The target is a UPF0033 domain-containing protein from Bacillota.

Target sequence: MSKAYKLDVRGLSCPEPVIRVKKALETNKGGLTVLADSFVAAENIRRLVGTLGYQCKTDTNADDEFVLTITKEV

Starting nanobody, numbered sequentially rather than by an antibody scheme: EVQLVESGGGLVQPGGSLTLSCAASGFTFTDYLFAWYRQAPGKKRELVAYISIEGFALYMKSVKGRFTISRDNAKNSVYLQMNSLRAEDTAVYYCAAALPSSSYLYWGQGTLVTVSS

Co-folded model of the target and the binder:
Amino acid sequence: MSKAYKLDVRGLSCPEPVIRVKKALETNKGGLTVLADSFVAAENIRRLVGTLGYQCKTDTNADDEFVLTITKEV
Amino acid sequence: EVQLVESGGGLVQPGGSLTLSCAASGFTFTDYLFAWYRQAPGKKRELVAYISIEGFALYMKSVKGRFTISRDNAKNSVYLQMNSLRAEDTAVYYCAAALPSSSYLYWGQGTLVTVSS
Repeated sequence: MSKAYKLDVRGLSCPEPVIRVKKALETNKGGLTVLADSFVAAENIRRLVGTLGYQCKTDTNADDEFVLTITKEV
Repeated sequence: EVQLVESGGGLVQPGGSLTLSCAASGFTFTDYLFAWYRQAPGKKRELVAYISIEGFALYMKSVKGRFTISRDNAKNSVYLQMNSLRAEDTAVYYCAAALPSSSYLYWGQGTLVTVSS
């Protein structure tokens, strides 16, 4: 049915990736797909969304970037 | 002062195995994320794998299924088990450490891995 909102936080320094994800979840409460280029950013996002009650699946793509799929726990 | 010292590099034949170690000192080990990077001649330094404080590990596609990252909090050490080595794995391997809330990475000096027949 619907695709999750896509958010690109590549090239951003701490704490901006986390701030952007938190803000995007306020208007996209069902989840997000996040693209990040730092393992620290990816891990911080994983921890943040977990404390907010979301599931987070972290994958890598061919360019060594992180693709985080954030969904509501069922 | 954060210090990271890599060891375990060397010459190995294709299909072989090596275990890299990273001894960490000068900080509270259990507060840090760790990663292994590698840099081949003429190429950019690239992420290989990272491990979270809780032990969650993630691998780049080029090494998934062949490499295993681990951490031993009692020994203040991070490891990279490398199996099924290929010529393209030849590189200087670097241990990196970061606090979760920081974009700054601390680096070791590197250990050379050469995969050649």

All structures and effects here come from comparing computed predictions, not from measurement.

## Candidate 1

What does Leu105→Gln do in the binder's CDR3?

Result: It is predicted to be severely damaging. Leu105 rests against Phe39 on a target helix, and with glutamine no reliable binding arrangement emerges. A polar amide is probably a poor partner for that aromatic ring.

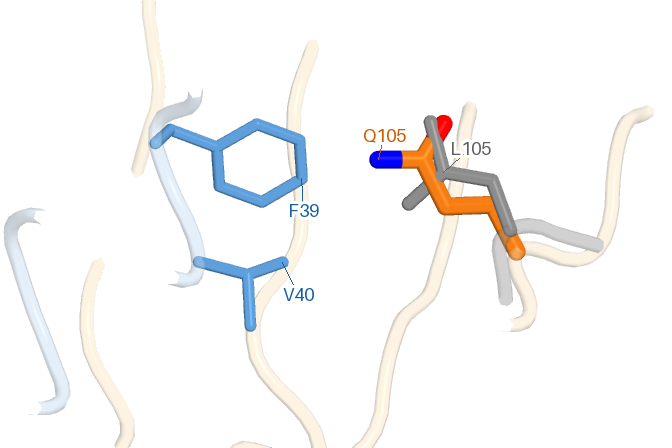
Leu105→Gln near target Phe39 and Val40, with the old side chain gray, the new one orange and target residues blue. Here and below, any dashes link polar atoms that lie close in one sampled model; the discussion ignores those that don't recur across predictions.

## Candidate 2

How does Tyr50→Ile fare in CDR2?

Result: The prediction is strongly damaging. Tyr50 lies against target Phe39, Glu43 and Phe66 and hydrogen-bonds to Glu43. The isoleucine variant cannot be placed with confidence, plausibly because it lacks both the ring and the hydroxyl.

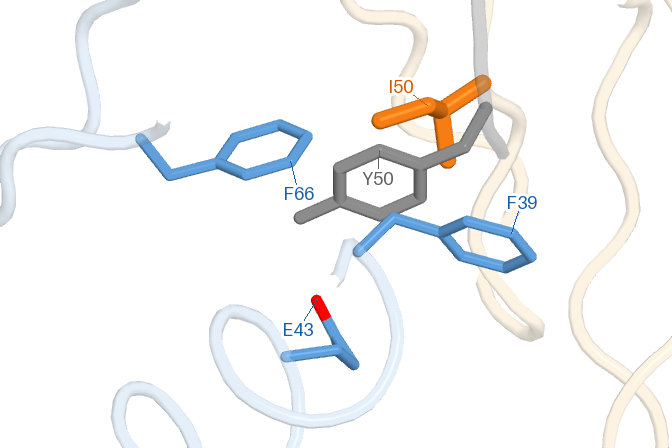
Tyr50→Ile with target Phe39, Glu43 and Phe66.

## Candidate 3

What if only the hydroxyl goes, in Tyr50→Phe?

Result: This is predicted to be damaging, though less so than isoleucine. The ring keeps its packing partners but loses the hydrogen bond to target Glu43, suggesting that the bond has value of its own.

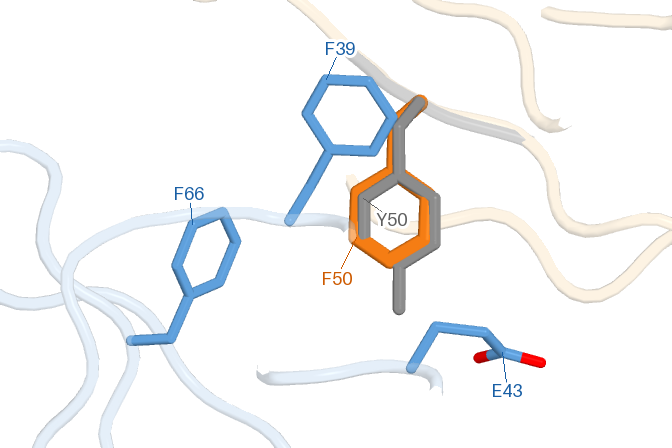
Tyr50→Phe beside target Phe39, Glu43 and Phe66.

## Candidate 4

What follows from Ser52→Gly in CDR2?

Result: The replacement is predicted to be highly advantageous, and this candidate becomes the parent for further changes. Serine presses against target Glu43, whereas glycine only grazes it. Binder Glu54 also ceases to sit near Glu43, and binder Leu33 loses contact with target Val40. Relief of crowding and of repulsion between the glutamates may explain the gain.

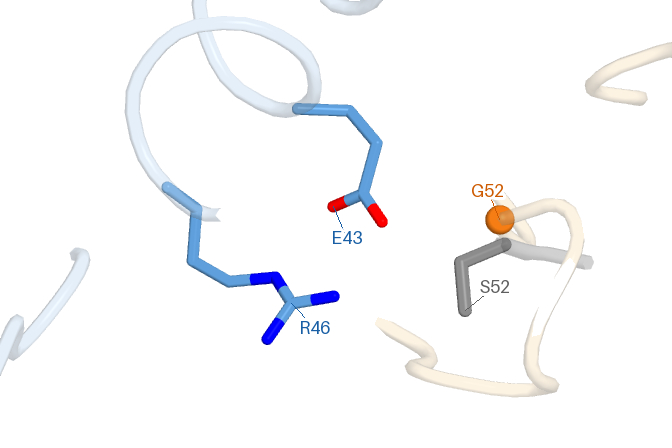
Ser52→Gly near target Glu43 and Arg46.

## Candidate 5

How does the larger side chain of Leu105→Trp compare with the parent?

Result: It is predicted to be very damaging. Leucine's contact with target Phe39 gives way to an uncertain complex. Tryptophan may be too bulky; together with the glutamine result, this suggests that size and hydrophobicity both matter here.

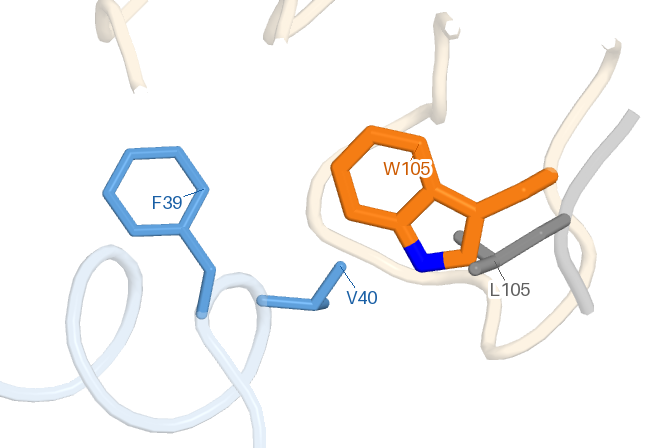
Leu105→Trp with target Phe39 and Val40.

## Candidate 6

What is the effect of Tyr59→His in CDR2?

Result: Predicted to be advantageous, it joins Gly52 in the parent. Tyrosine only brushes target Thr60, and histidine makes no consistent contact. Neighbouring binder Met60 gains packing against target Asp64 and loses it against Phe66, but these contacts do not clearly explain the benefit.

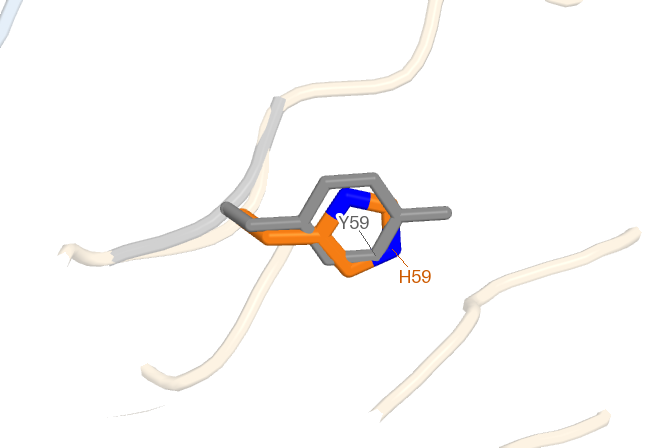
Tyr59→His, with no target residue close enough to be drawn.

## Candidate 7

What happens with Phe56→Ser in CDR2?

Result: A strongly damaging effect is predicted. The phenyl ring lies against target Arg46, while serine scarcely reaches Arg46 or Glu43. Binder Tyr50 also loses its hydrogen bond to Glu43. The ring probably both covers the arginine and supports the neighbouring contacts.

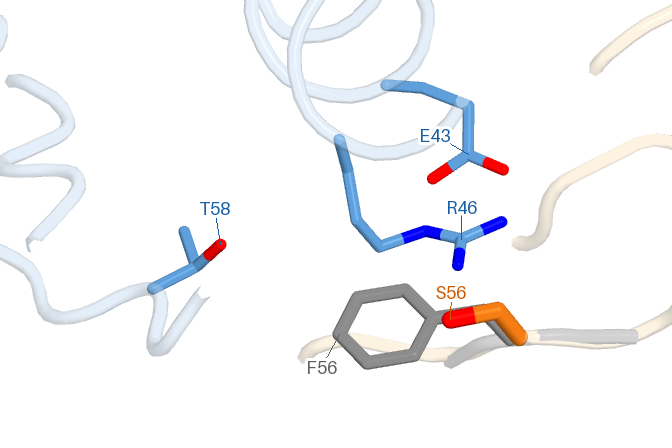
Phe56→Ser near target Glu43, Arg46 and Thr58.

## Candidate 8

How does Ser103→Gly fare in CDR3?

Result: It is predicted to be tolerated, with no real change, so the parent stays. Serine hydrogen-bonds to the backbone of target Cys14, a loop residue that glycine hardly contacts. That bond appears dispensable.

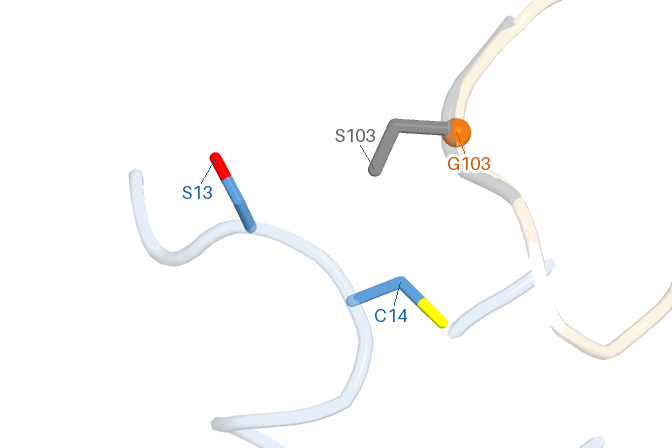
Ser103→Gly beside target Ser13 and Cys14.

## Candidate 9

What does Leu58→Val do in CDR2?

Result: The replacement is predicted to be damaging. Leucine spans target Thr58 and Phe66, both in strands, while the shorter valine packs only against Thr58. Binder Tyr50 also loses its bond to target Glu43. New contacts from binder Glu54, Phe56 and Met60 to target Arg46, Thr58 and Phe66, respectively, apparently do not compensate.

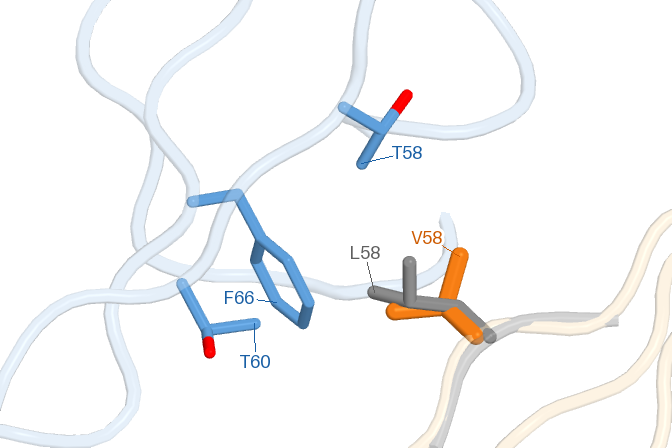
Leu58→Val with target Thr58, Thr60 and Phe66.

## Candidate 10

What if Ser102→Arg adds a positive charge to CDR3?

Result: Arginine is predicted to be tolerated but neutral, and is not kept. Both side chains merely skim target Cys14 and Val40, so the charge seems to find no partner.

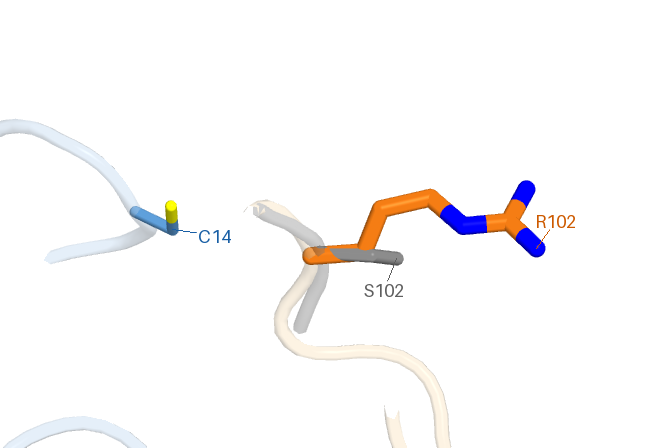
Ser102→Arg near target Cys14.

## Candidate 11

How does Tyr50→Arg compare with the parent?

Result: It is predicted to be severely damaging. Arginine could in principle pair with target Glu43, yet no dependable complex is obtained. A flexible, charged chain probably cannot replace tyrosine's ring against target Phe39 and Phe66.

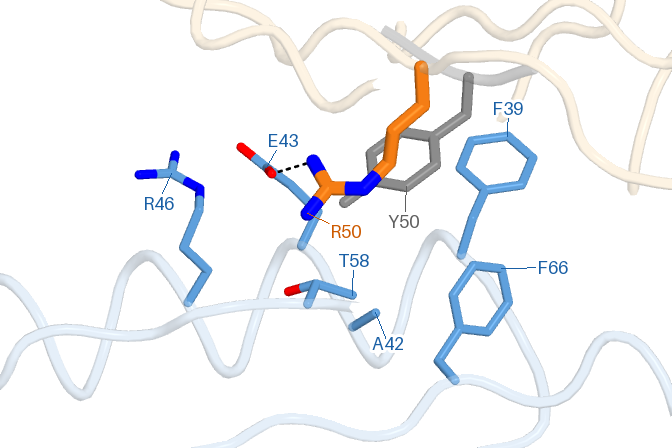
Tyr50→Arg among target Phe39, Ala42, Glu43, Arg46, Thr58 and Phe66.

## Candidate 12

What does the negative charge of Ser102→Glu do?

Result: The prediction is a tolerated, neutral change, leaving the parent in place. Glutamate, like serine, makes only glancing contact with target Cys14 and Val40. Since neither charge matters much, this position looks peripheral.

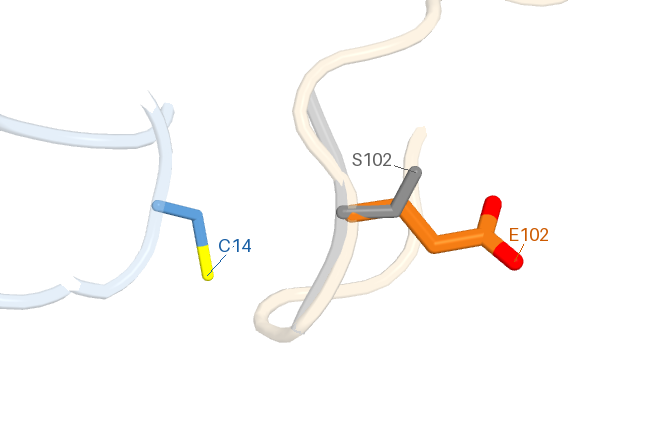
Ser102→Glu near target Cys14.

## Candidate 13

What follows from Tyr50→Val?

Result: Valine is predicted to be highly damaging. It still meets target Phe39 but gives up Glu43 and Phe66. Binder Tyr37 and Leu47 also lose their packing against Phe39, and binder Ser103 its bond to target Cys14. Tyr50 thus seems to help seat the wider interface.

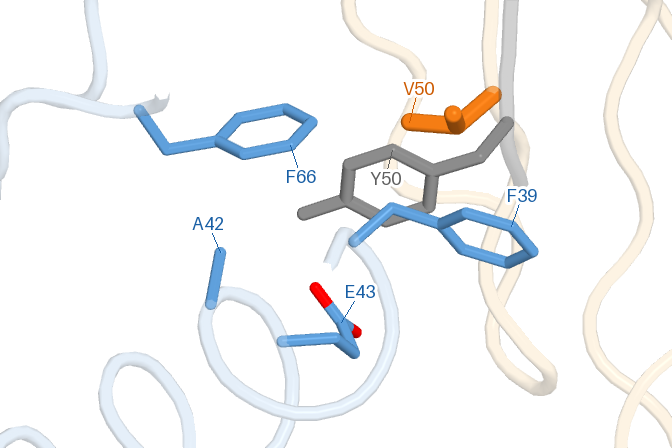
Tyr50→Val with target Phe39, Ala42, Glu43 and Phe66.

## Candidate 14

How does a small polar residue fare in Leu58→Ser?

Result: This candidate is predicted to be damaging. Leucine's packing against target Thr58 and Phe66 dwindles to faint contact. Binder His59 takes over from Lys61 in hydrogen bonding to target Thr60, while binder Glu54 and Phe56 gain the same contacts as with Val58. Insufficient reach toward Phe66 could explain both results.

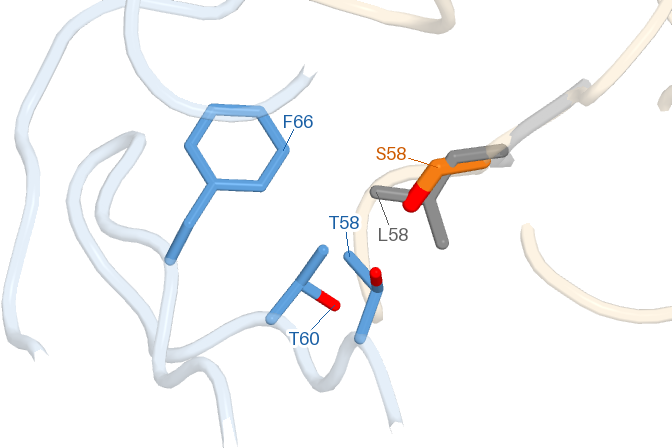
Leu58→Ser beside target Thr58, Thr60 and Phe66.

## Candidate 15

What is the effect of Leu99→Met in CDR3?

Result: It is predicted to be tolerated, about level with the parent, and is not carried forward. Either residue only grazes target Val40, so there is probably little packing to gain or lose.

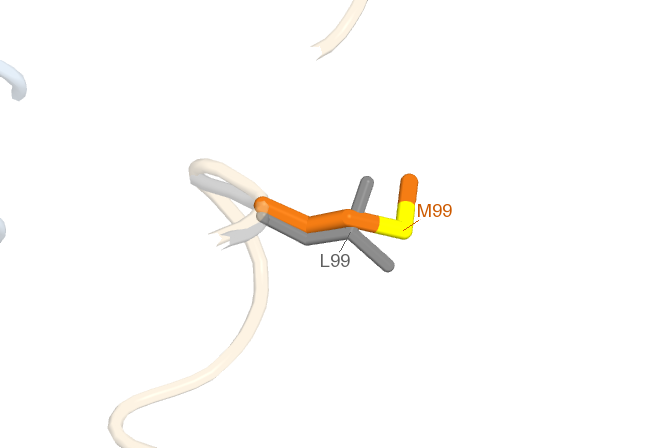
Leu99→Met, with no target residue near enough to be shown.

## Candidate 16

What happens with Leu58→Phe?

Result: Phenylalanine is predicted to be advantageous and enters the parent. It keeps leucine's contacts with target Thr58 and Phe66 and adds Asp59 and Thr60, while binder Phe56 now packs against target Glu43. A broad ring seems to cover this strand surface better, consistent with the losses from smaller residues.

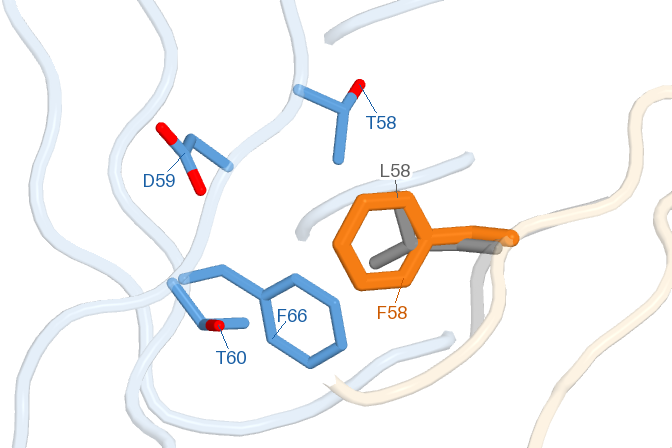
Leu58→Phe with target Thr58, Asp59, Thr60 and Phe66.

## Candidate 17

What does adding a hydroxyl through Phe56→Tyr do?

Result: Tyrosine is predicted to be tolerated without benefit, so the parent stands. It preserves packing against target Glu43 and Arg46 and adds a hydrogen bond to target Thr58. The ring appears to be what counts; the new bond may merely replace one to water.

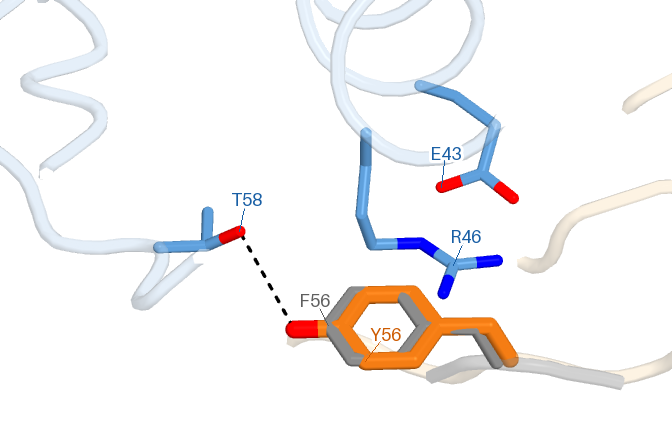
Phe56→Tyr near target Glu43, Arg46 and Thr58.

## Candidate 18

How does Glu54→Tyr fare in CDR2?

Result: Predicted to be tolerated with essentially no change, it is not adopted. A salt bridge to target Arg47 becomes packing against the same residue. Arginine can partner either a carboxylate or an aromatic ring, and here the trade seems even.

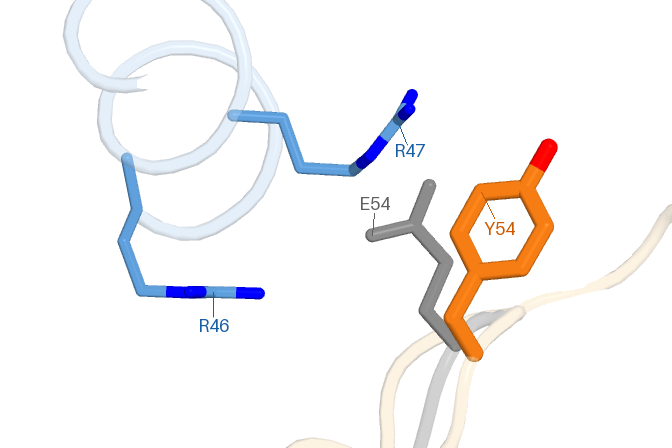
Glu54→Tyr beside target Arg46 and Arg47.

## Candidate 19

What follows from Ala35→Met in CDR1?

Result: It is predicted to be strongly damaging. Both residues contact target Phe39, but with methionine, binder Tyr37 loses Phe39, binder Leu47 loses target Phe66, and binder Tyr50 loses its bond to target Glu43. The longer chain probably wedges a snug interface apart.

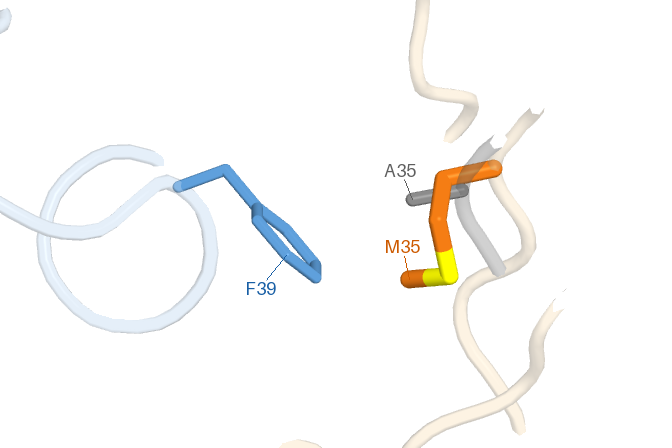
Ala35→Met next to target Phe39.

## What the target wants

The best design is candidate 16, Ser52→Gly/Leu58→Phe/Tyr59→His, a combination predicted to be highly advantageous over the start.

Final sequence: EVQLVESGGGLVQPGGSLTLSCAASGFTFTDYLFAWYRQAPGKKRELVAYIGIEGFAFHMKSVKGRFTISRDNAKNSVYLQMNSLRAEDTAVYYCAAALPSSSYLYWGQGTLVTVSS

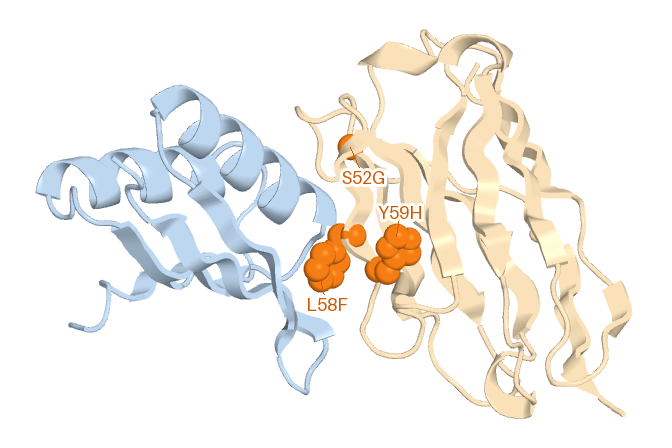
The final complex, with the target pale blue, the binder pale orange and side chains that differ from the start as orange spheres.

The predictions favor a closely fitted hydrophobic surface around target Phe39 and Phe66. On the binder, this means tyrosine at 50 for both its ring and its bond to target Glu43, a small alanine at 35 and leucine at 105, alongside framework Tyr37 and Leu47, which were not varied. They also favor an aromatic ring at binder position 56 against target Arg46, phenylalanine at 58 over the target's strands, glycine at 52 and, for unclear reasons, histidine at 59.

Binder positions 54, 99, 102 and 103 accept the replacements tried with little predicted effect. The changes to avoid are replacing Tyr50, shrinking 56 or 58, adding bulk at 35, and putting a polar or much larger residue at 105.